# Side-chain changes in a minibinder against an HTH hxlR-type protein

The target is an HTH hxlR-type domain-containing protein from Bacillales.

Target sequence: MTHKKYHNPTEATLERIGGKWKTAILCLLAEQGAMRNGEILRTLSPVTQKMLTQQLKELEADGLILRTVFPEVPPKVVYELTDSGRSIRMVLDPLCEWGKRFVNTVNRDTRTGIE

Starting binder sequence: SNSDASSEESKALFSAAKALFRMIMEPIADQAEEVKKNPGSAAEPEDRELLSKLQQSLKKLIRFMRRNFSDEELEEFLAEYLAEVAAAQ

This is the structural model for those sequences.
């Protein structure tokens, strides 16, 4: 016996579409080039830092993005597409269109309390 | 050339291709689920066009993968993917 209980509509929406943040991140990096964590977080609101961190780790493990740490104080961490990610670029434009619709949908639901 | 670096590049490329396959399949699967829940409903023209673009990109990705990876590798990936889909139900 299994069931899923959500504490609020925003949480349920974000969990259901968690994997779709990968698409949004890839599209952002494809359009903007290398970006810091904070820049990605602010641009993809309402994504949480926890969700963003998890998705970035998975994208890195998948070989789609490269994480570079510059030895500054505090350390500067930058993300960008890998050569592999860029070489399969034929699929990114339609994913970007879909990802933008996803982000717009989540923003609308979050502002209205996700009915 | 045929080196260890070339083999690592091929592994990285396969990993990226598999990840993109899963990501393209997500909106396609979502649309199939919507049709299943609402038989006879027509998708909006923009949604149909975007879905068509995604399906064409999937076909291009599949051709890329068949050109760059062995049938054994691709069969193993497909089995892995189908098991993931079944587990999600």
């Amino acid at each position: 016996m299994t069931h899923k209980k959500y504490h609020n509509p925003t949480e349920a929406t974000l969990e259901r579409i968690g994997g779709k943040w990968k698409t949004a991140i890839l599209c952002l990096l494809a359009e903007q080039g290398a970006m810091r964590n904070g820049e990605i977080l602010r641009t993809l609101s309402p994504v949480t830092q926890k969700m963003l961190t998890q998705q970035l780790k998975e994208l890195e493990a998948d070989g789609l993005i490269l994480r570079t740490v510059f030895p500054e104080v505090p350390p500067k961490v930058v993300y960008e597409l890998t050569d592999s990610g860029r070489s399969i670029r034929m699929v990114l434009d339609p994913l970007c269109e879909w990802g933008k619709r996803f982000v717009n949908t989540v923003n609308r639901d979050t502002r209205t309390g996700i009915e | 050339s045929n080196s260890d670096a070339s083999s690592e590049e091929s592994k990285a490329l396969f990993s990226a291709a598999k990840a993109l396959f899963r990501m393209i399949m997500e909106p396609i699967a979502d649309q199939a689920e919507e049709v299943k829940k609402n038989p006879g409903s027509a998708a909006e023209p923009e949604d149909r066009e975007l879905l068509s673009k995604l399906q064409q990109s999937l076909k291009k990705l599949i051709r890329f993968m068949r050109r760059n990876f062995s049938d054994e590798e691709l069969e193993e990936f497909l089995a892995e993917y189908l098991a993931e889909v079944a587990a999600a139900q």

All structures and outcomes here come from computation, not from experiment.

1. The design carrying A17S and E26F is predicted to bind better than the starting sequence, the first reference. In binder helix 1, Glu26 only grazes target Gly19 and Lys20, whereas Phe26 lies against target Glu15, Arg16 and Gly19. Glycine leaves room for a ring to cover the backbone, which may explain the gain. Binder Ser17 makes no lasting contact, and binder Asp30 gains a hydrogen bond to target Trp98. The two changes cannot be credited separately, and both pass into the new reference.

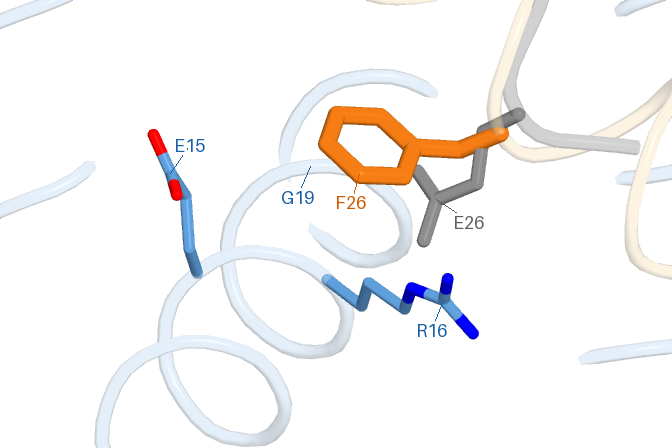
E26F near target Glu15, Arg16 and Gly19, with the old binder overlaid on the new pose, the old side chain gray, the new one orange and target residues blue. Dashes in these pictures mark polar contacts in a single prediction; only those that persist from model to model count as bonds in the text.

2. Checked in silico, K53W with A87Q looks like a downgrade. In binder helix 2, Trp53 still meets target Pro94 and Glu97 but cannot form lysine's salt bridge to the glutamate. In helix 3, Gln87 loses alanine's contact with target Lys5, while binder Asp30 lets go of target Lys20 and Trp98. The lost charge pairs are a plausible cause, and the reference stands.

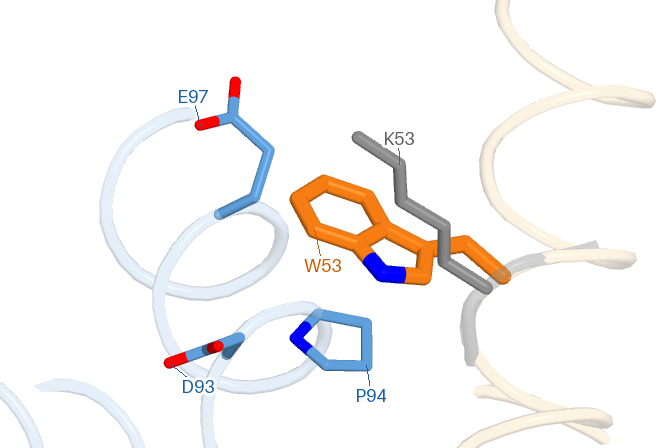
K53W beside target Asp93, Pro94 and Glu97.

3. The design with F26E and L61R is expected to bind far more weakly than the reference. Binder Glu26 keeps only target Gly19 of the ring's partners. In helix 2, Arg61 brushes target Ser87 and Val91, bringing a charge near a nonpolar patch. Either change could be costly, and a new salt bridge from binder Asp30 to target Arg16 does not compensate. Neither is kept.

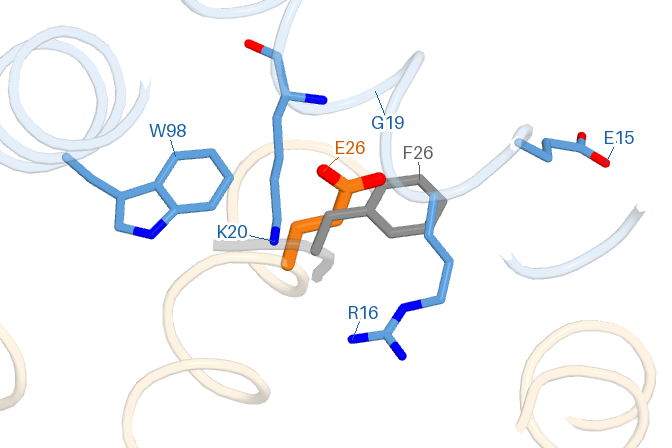
F26E among target Glu15, Arg16, Gly19, Lys20 and Trp98.

4. A12E is modelled as affinity-enhancing. Ala12, in binder helix 1, scarcely reaches target Ser84. Glu12 extends across target Gly63, Thr82 and Ser84 and hydrogen-bonds to the serine, so a longer polar side chain appears to suit this polar edge. This design becomes the reference.

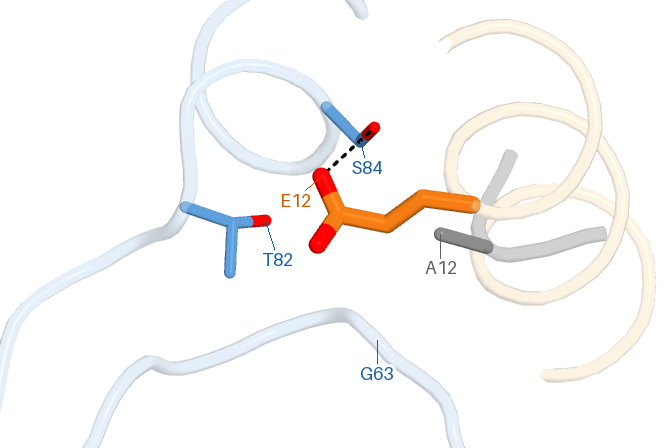
A12E with target Gly63, Thr82 and Ser84.

5. In silico, K53R looks like a wash. Binder Arg53, like lysine, rests on target Pro94 and pairs with target Glu97. Either positive side chain apparently serves, and the reference keeps Lys53.

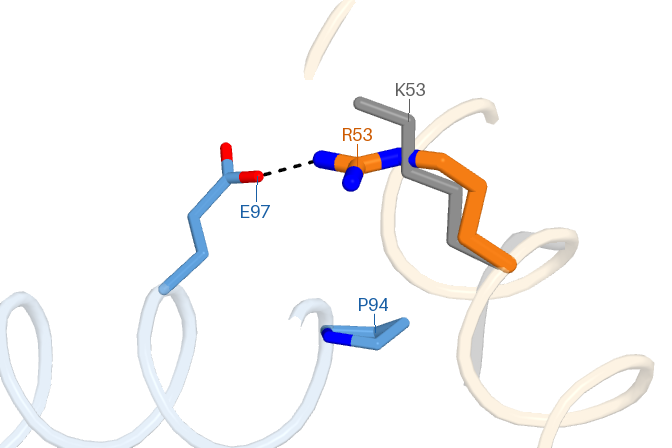
K53R next to target Pro94 and Glu97.

6. Combining L50V and S57H is expected to give much weaker binding. In helix 2 of the reference, Leu50 sits against target Glu97, Trp98 and Arg101, and Ser57 lightly touches target Val91 and Pro94. The changed binder cannot be placed reliably on the target, so there are no new contacts to explain the result. Both changes are dropped.

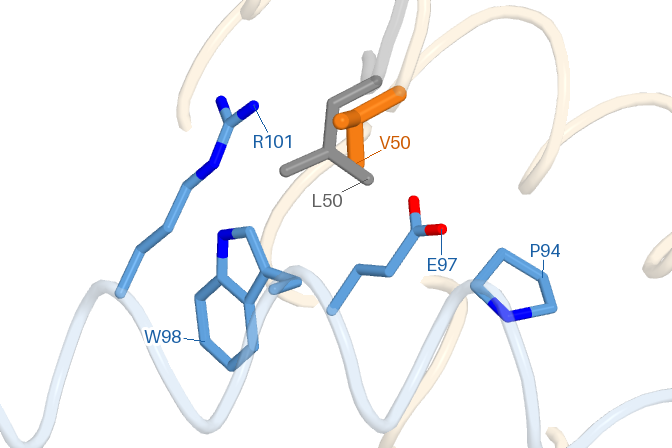
L50V with target Pro94, Glu97, Trp98 and Arg101.

7. The pair F26L and E46N is computed to preserve affinity. Binder Leu26 still covers target Gly19 and trades target Arg16 for Trp98, suggesting that a ring is not essential. In helix 2, Asn46 gives up glutamate's salt bridge to target Arg101 with no evident net cost, although the changes could offset each other. The reference is unchanged.

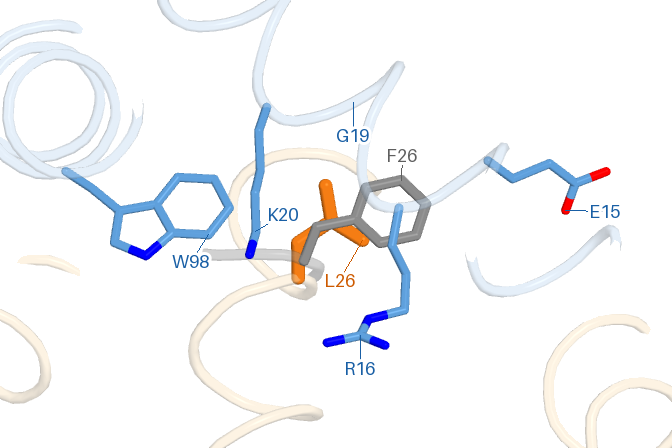
F26L near target Arg16, Gly19 and Trp98.

8. Checked alone in silico, L50V looks like a downgrade. The shorter binder Val50 touches target Trp98 but no longer Glu97 or Arg101, and binder Asp30 loses its salt bridge to target Lys20. Valine probably lacks the necessary reach, and Leu50 stays. The milder loss than in design 6 implies that S57H adds harm there, perhaps through crowding.

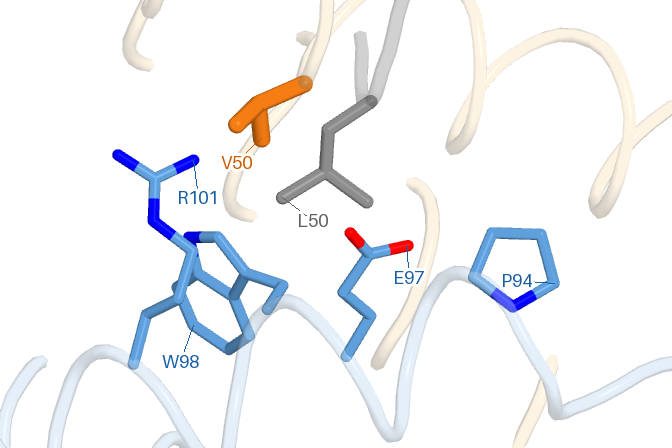
L50V facing target Pro94, Glu97, Trp98 and Arg101.

9. The design with L20F and L61V is predicted to bind far more weakly than the reference. Phe20, in binder helix 1, meets the same target residues as leucine: Ile88, Val91, Leu92 and Leu95. Binder Val61 draws back from target Val91, which binder Lys60 now touches. These contacts do not explain so large a loss, though the ring may fit poorly or valine may weaken helix 2. Neither change is kept.

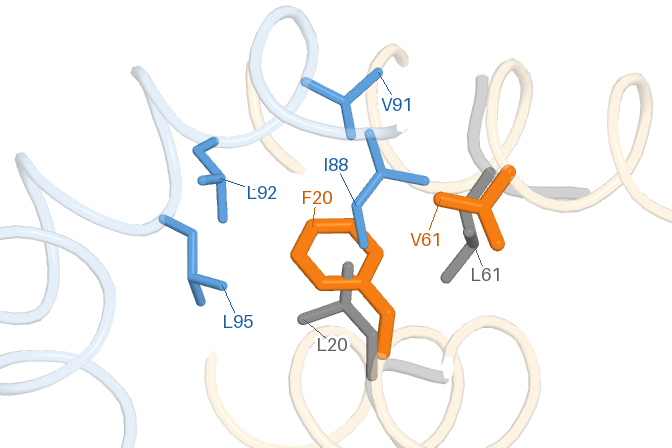
L20F and L61V with target Ile88, Val91, Leu92 and Leu95.

10. I24L with L50I is modelled as affinity-preserving. In binder helix 1, Leu24 keeps target Leu95 and adds Val91. Binder Ile50 holds target Glu97 and Arg101, which valine misses, but loses Trp98. These swaps conserve size and nonpolar character and seem merely to redistribute the packing. The reference stands.

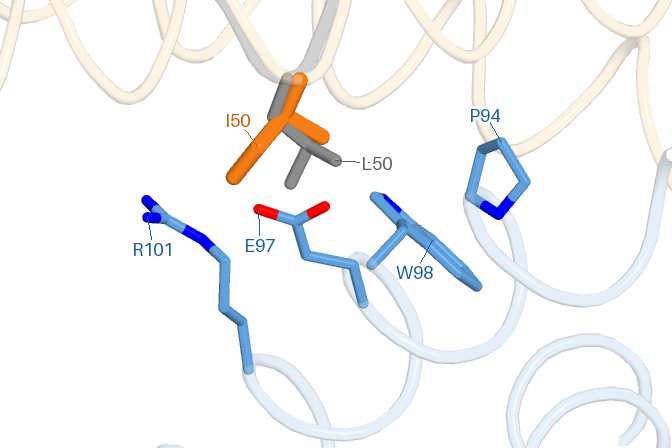
L50I beside target Pro94, Glu97, Trp98 and Arg101.

11. In silico, M23R with E46L looks like a severe downgrade. In the reference, Met23 of helix 1 nestles among target Lys22, Thr23 and Leu26, and binder Glu46 pairs with target Arg101. No dependable pose emerges for the new design, which is discarded. Since design 7 tolerates losing that salt bridge, suspicion falls on binder Arg23, which would put a positive charge into a largely nonpolar site beside a lysine.

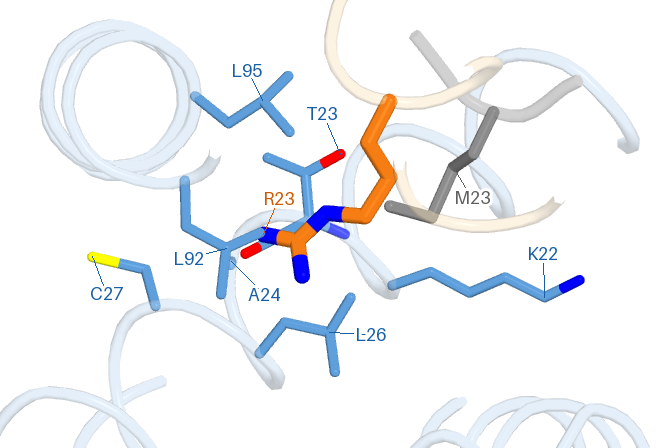
M23R overlaid on the earlier design's pose, near target Lys22, Thr23, Leu26 and Leu95.

12. The design with F26I and F64L is expected to bind on par with the reference. Binder Ile26 retains target Arg16 and Gly19 and adds Lys20, while Leu64 in helix 2 maintains the contact with target Ile88. Both positions seem to accept an aliphatic side chain in place of a ring, but neither change is carried forward.

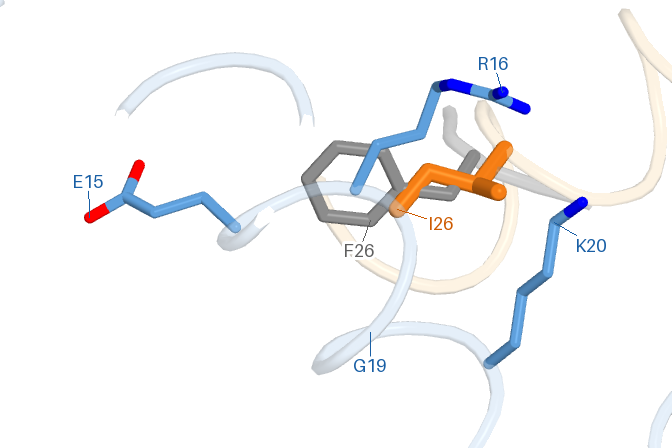
F26I with target Glu15, Arg16, Gly19 and Lys20.

13. A16E with K60R is computed to lower affinity sharply. Ala16, in binder helix 1, rests on target Leu64 and shares a backbone hydrogen bond with target Asp62. Glu16 loses both and bonds to target Ser84 instead, while binder Glu12 and Leu13 lose their hydrogen bonds to that serine. Arg60 in helix 2 only skims target Met90. The likelier cause is that glutamate is too large for this close approach, and the reference stands.

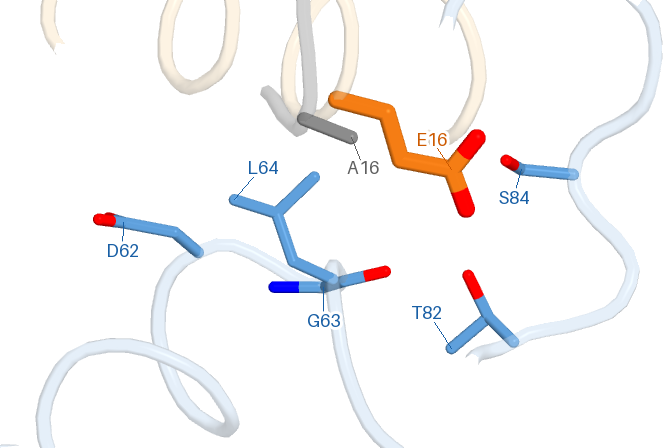
A16E among target Asp62, Gly63, Leu64, Thr82 and Ser84.

14. Checked in silico, L20R looks like a major downgrade. Binder Leu20 lies against target Ile88, Val91, Leu92 and Leu95, and with arginine there the complex has no trustworthy pose. Burying a charge in this hydrophobic patch is probably too costly, and the change is dropped.

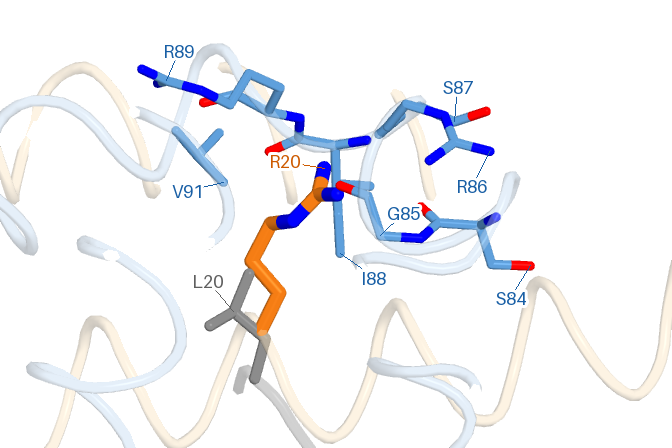
L20R overlaid on the earlier design's pose, near target Ser84, Ser87, Ile88 and Val91.

15. The design with L20I and P27A is predicted to bind more strongly than the reference. Binder Ile20 keeps target Ile88 and Leu92 and exchanges Val91 and Leu95 for Leu64. Binder Ala27 keeps target Trp98 but leaves Leu95, which binder Met23 now reaches. Isoleucine may fit better, or removing proline may let helix 1 form more regularly. The effects are not separated, and both changes enter the new reference.

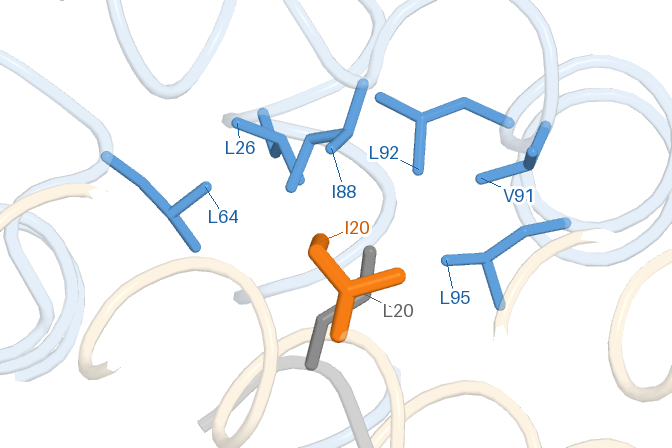
L20I with target Leu64, Ile88, Val91, Leu92 and Leu95.

16. I20V with A83E is modelled as affinity-preserving. Binder Val20 touches target Leu64, Ile88 and Leu92 just as isoleucine does, so a smaller branched side chain appears sufficient. Position 83, in binder helix 3, has no stable target contact before or after. The reference is retained.

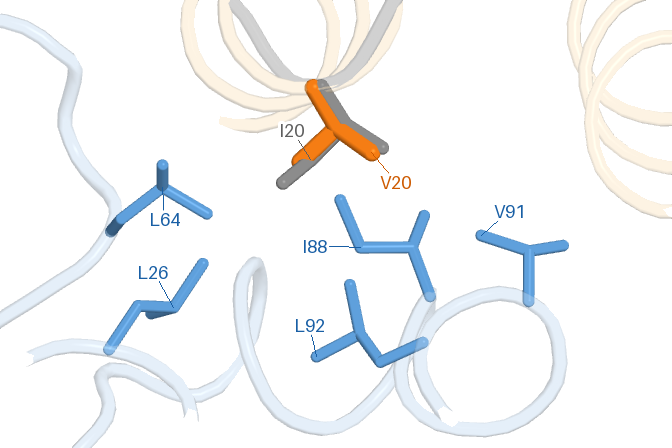
I20V near target Leu64, Ile88 and Leu92.

The best overall is design 15, which carries A12E, A17S, L20I, E26F and P27A. It has a confidently modelled interface and is predicted to bind far better than the starting binder.

Final binder sequence: SNSDASSEESKELFSASKAIFRMIMFAIADQAEEVKKNPGSAAEPEDRELLSKLQQSLKKLIRFMRRNFSDEELEEFLAEYLAEVAAAQ

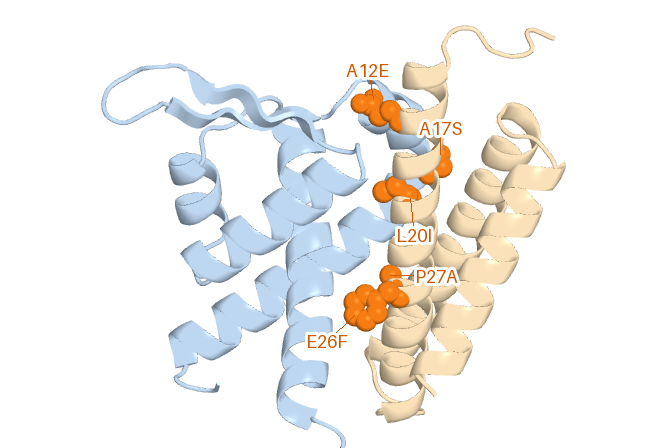
The whole final complex, with the target pale blue, the binder pale orange and side chains that differ from the start as orange spheres.

The predictions favor a nonpolar center on binder helix 1: isoleucine or valine at position 20 against target Leu64, Ile88 and Leu92, methionine at 23 against target Leu26 and Leu95, and a sizeable hydrophobic residue at 26 over target Gly19. Alanine suits binder position 16 and, alongside Ile20, position 27. On helix 2, they favor a leucine-sized side chain at 50, reaching target Glu97 and Arg101.

Around that center, the favored polar links join binder Glu12 to target Ser84, binder Asp30 to target Arg16, Lys20 and Trp98, and a binder lysine or arginine at 53 to target Glu97. The predictions argue directly against arginine at binder position 20 and valine at 50. Less certainly, because these changes come in pairs, they also disfavor charge at 23, 26 or 61, bulk at 16 or 57, an aromatic ring at 20 or 53, and valine at 61.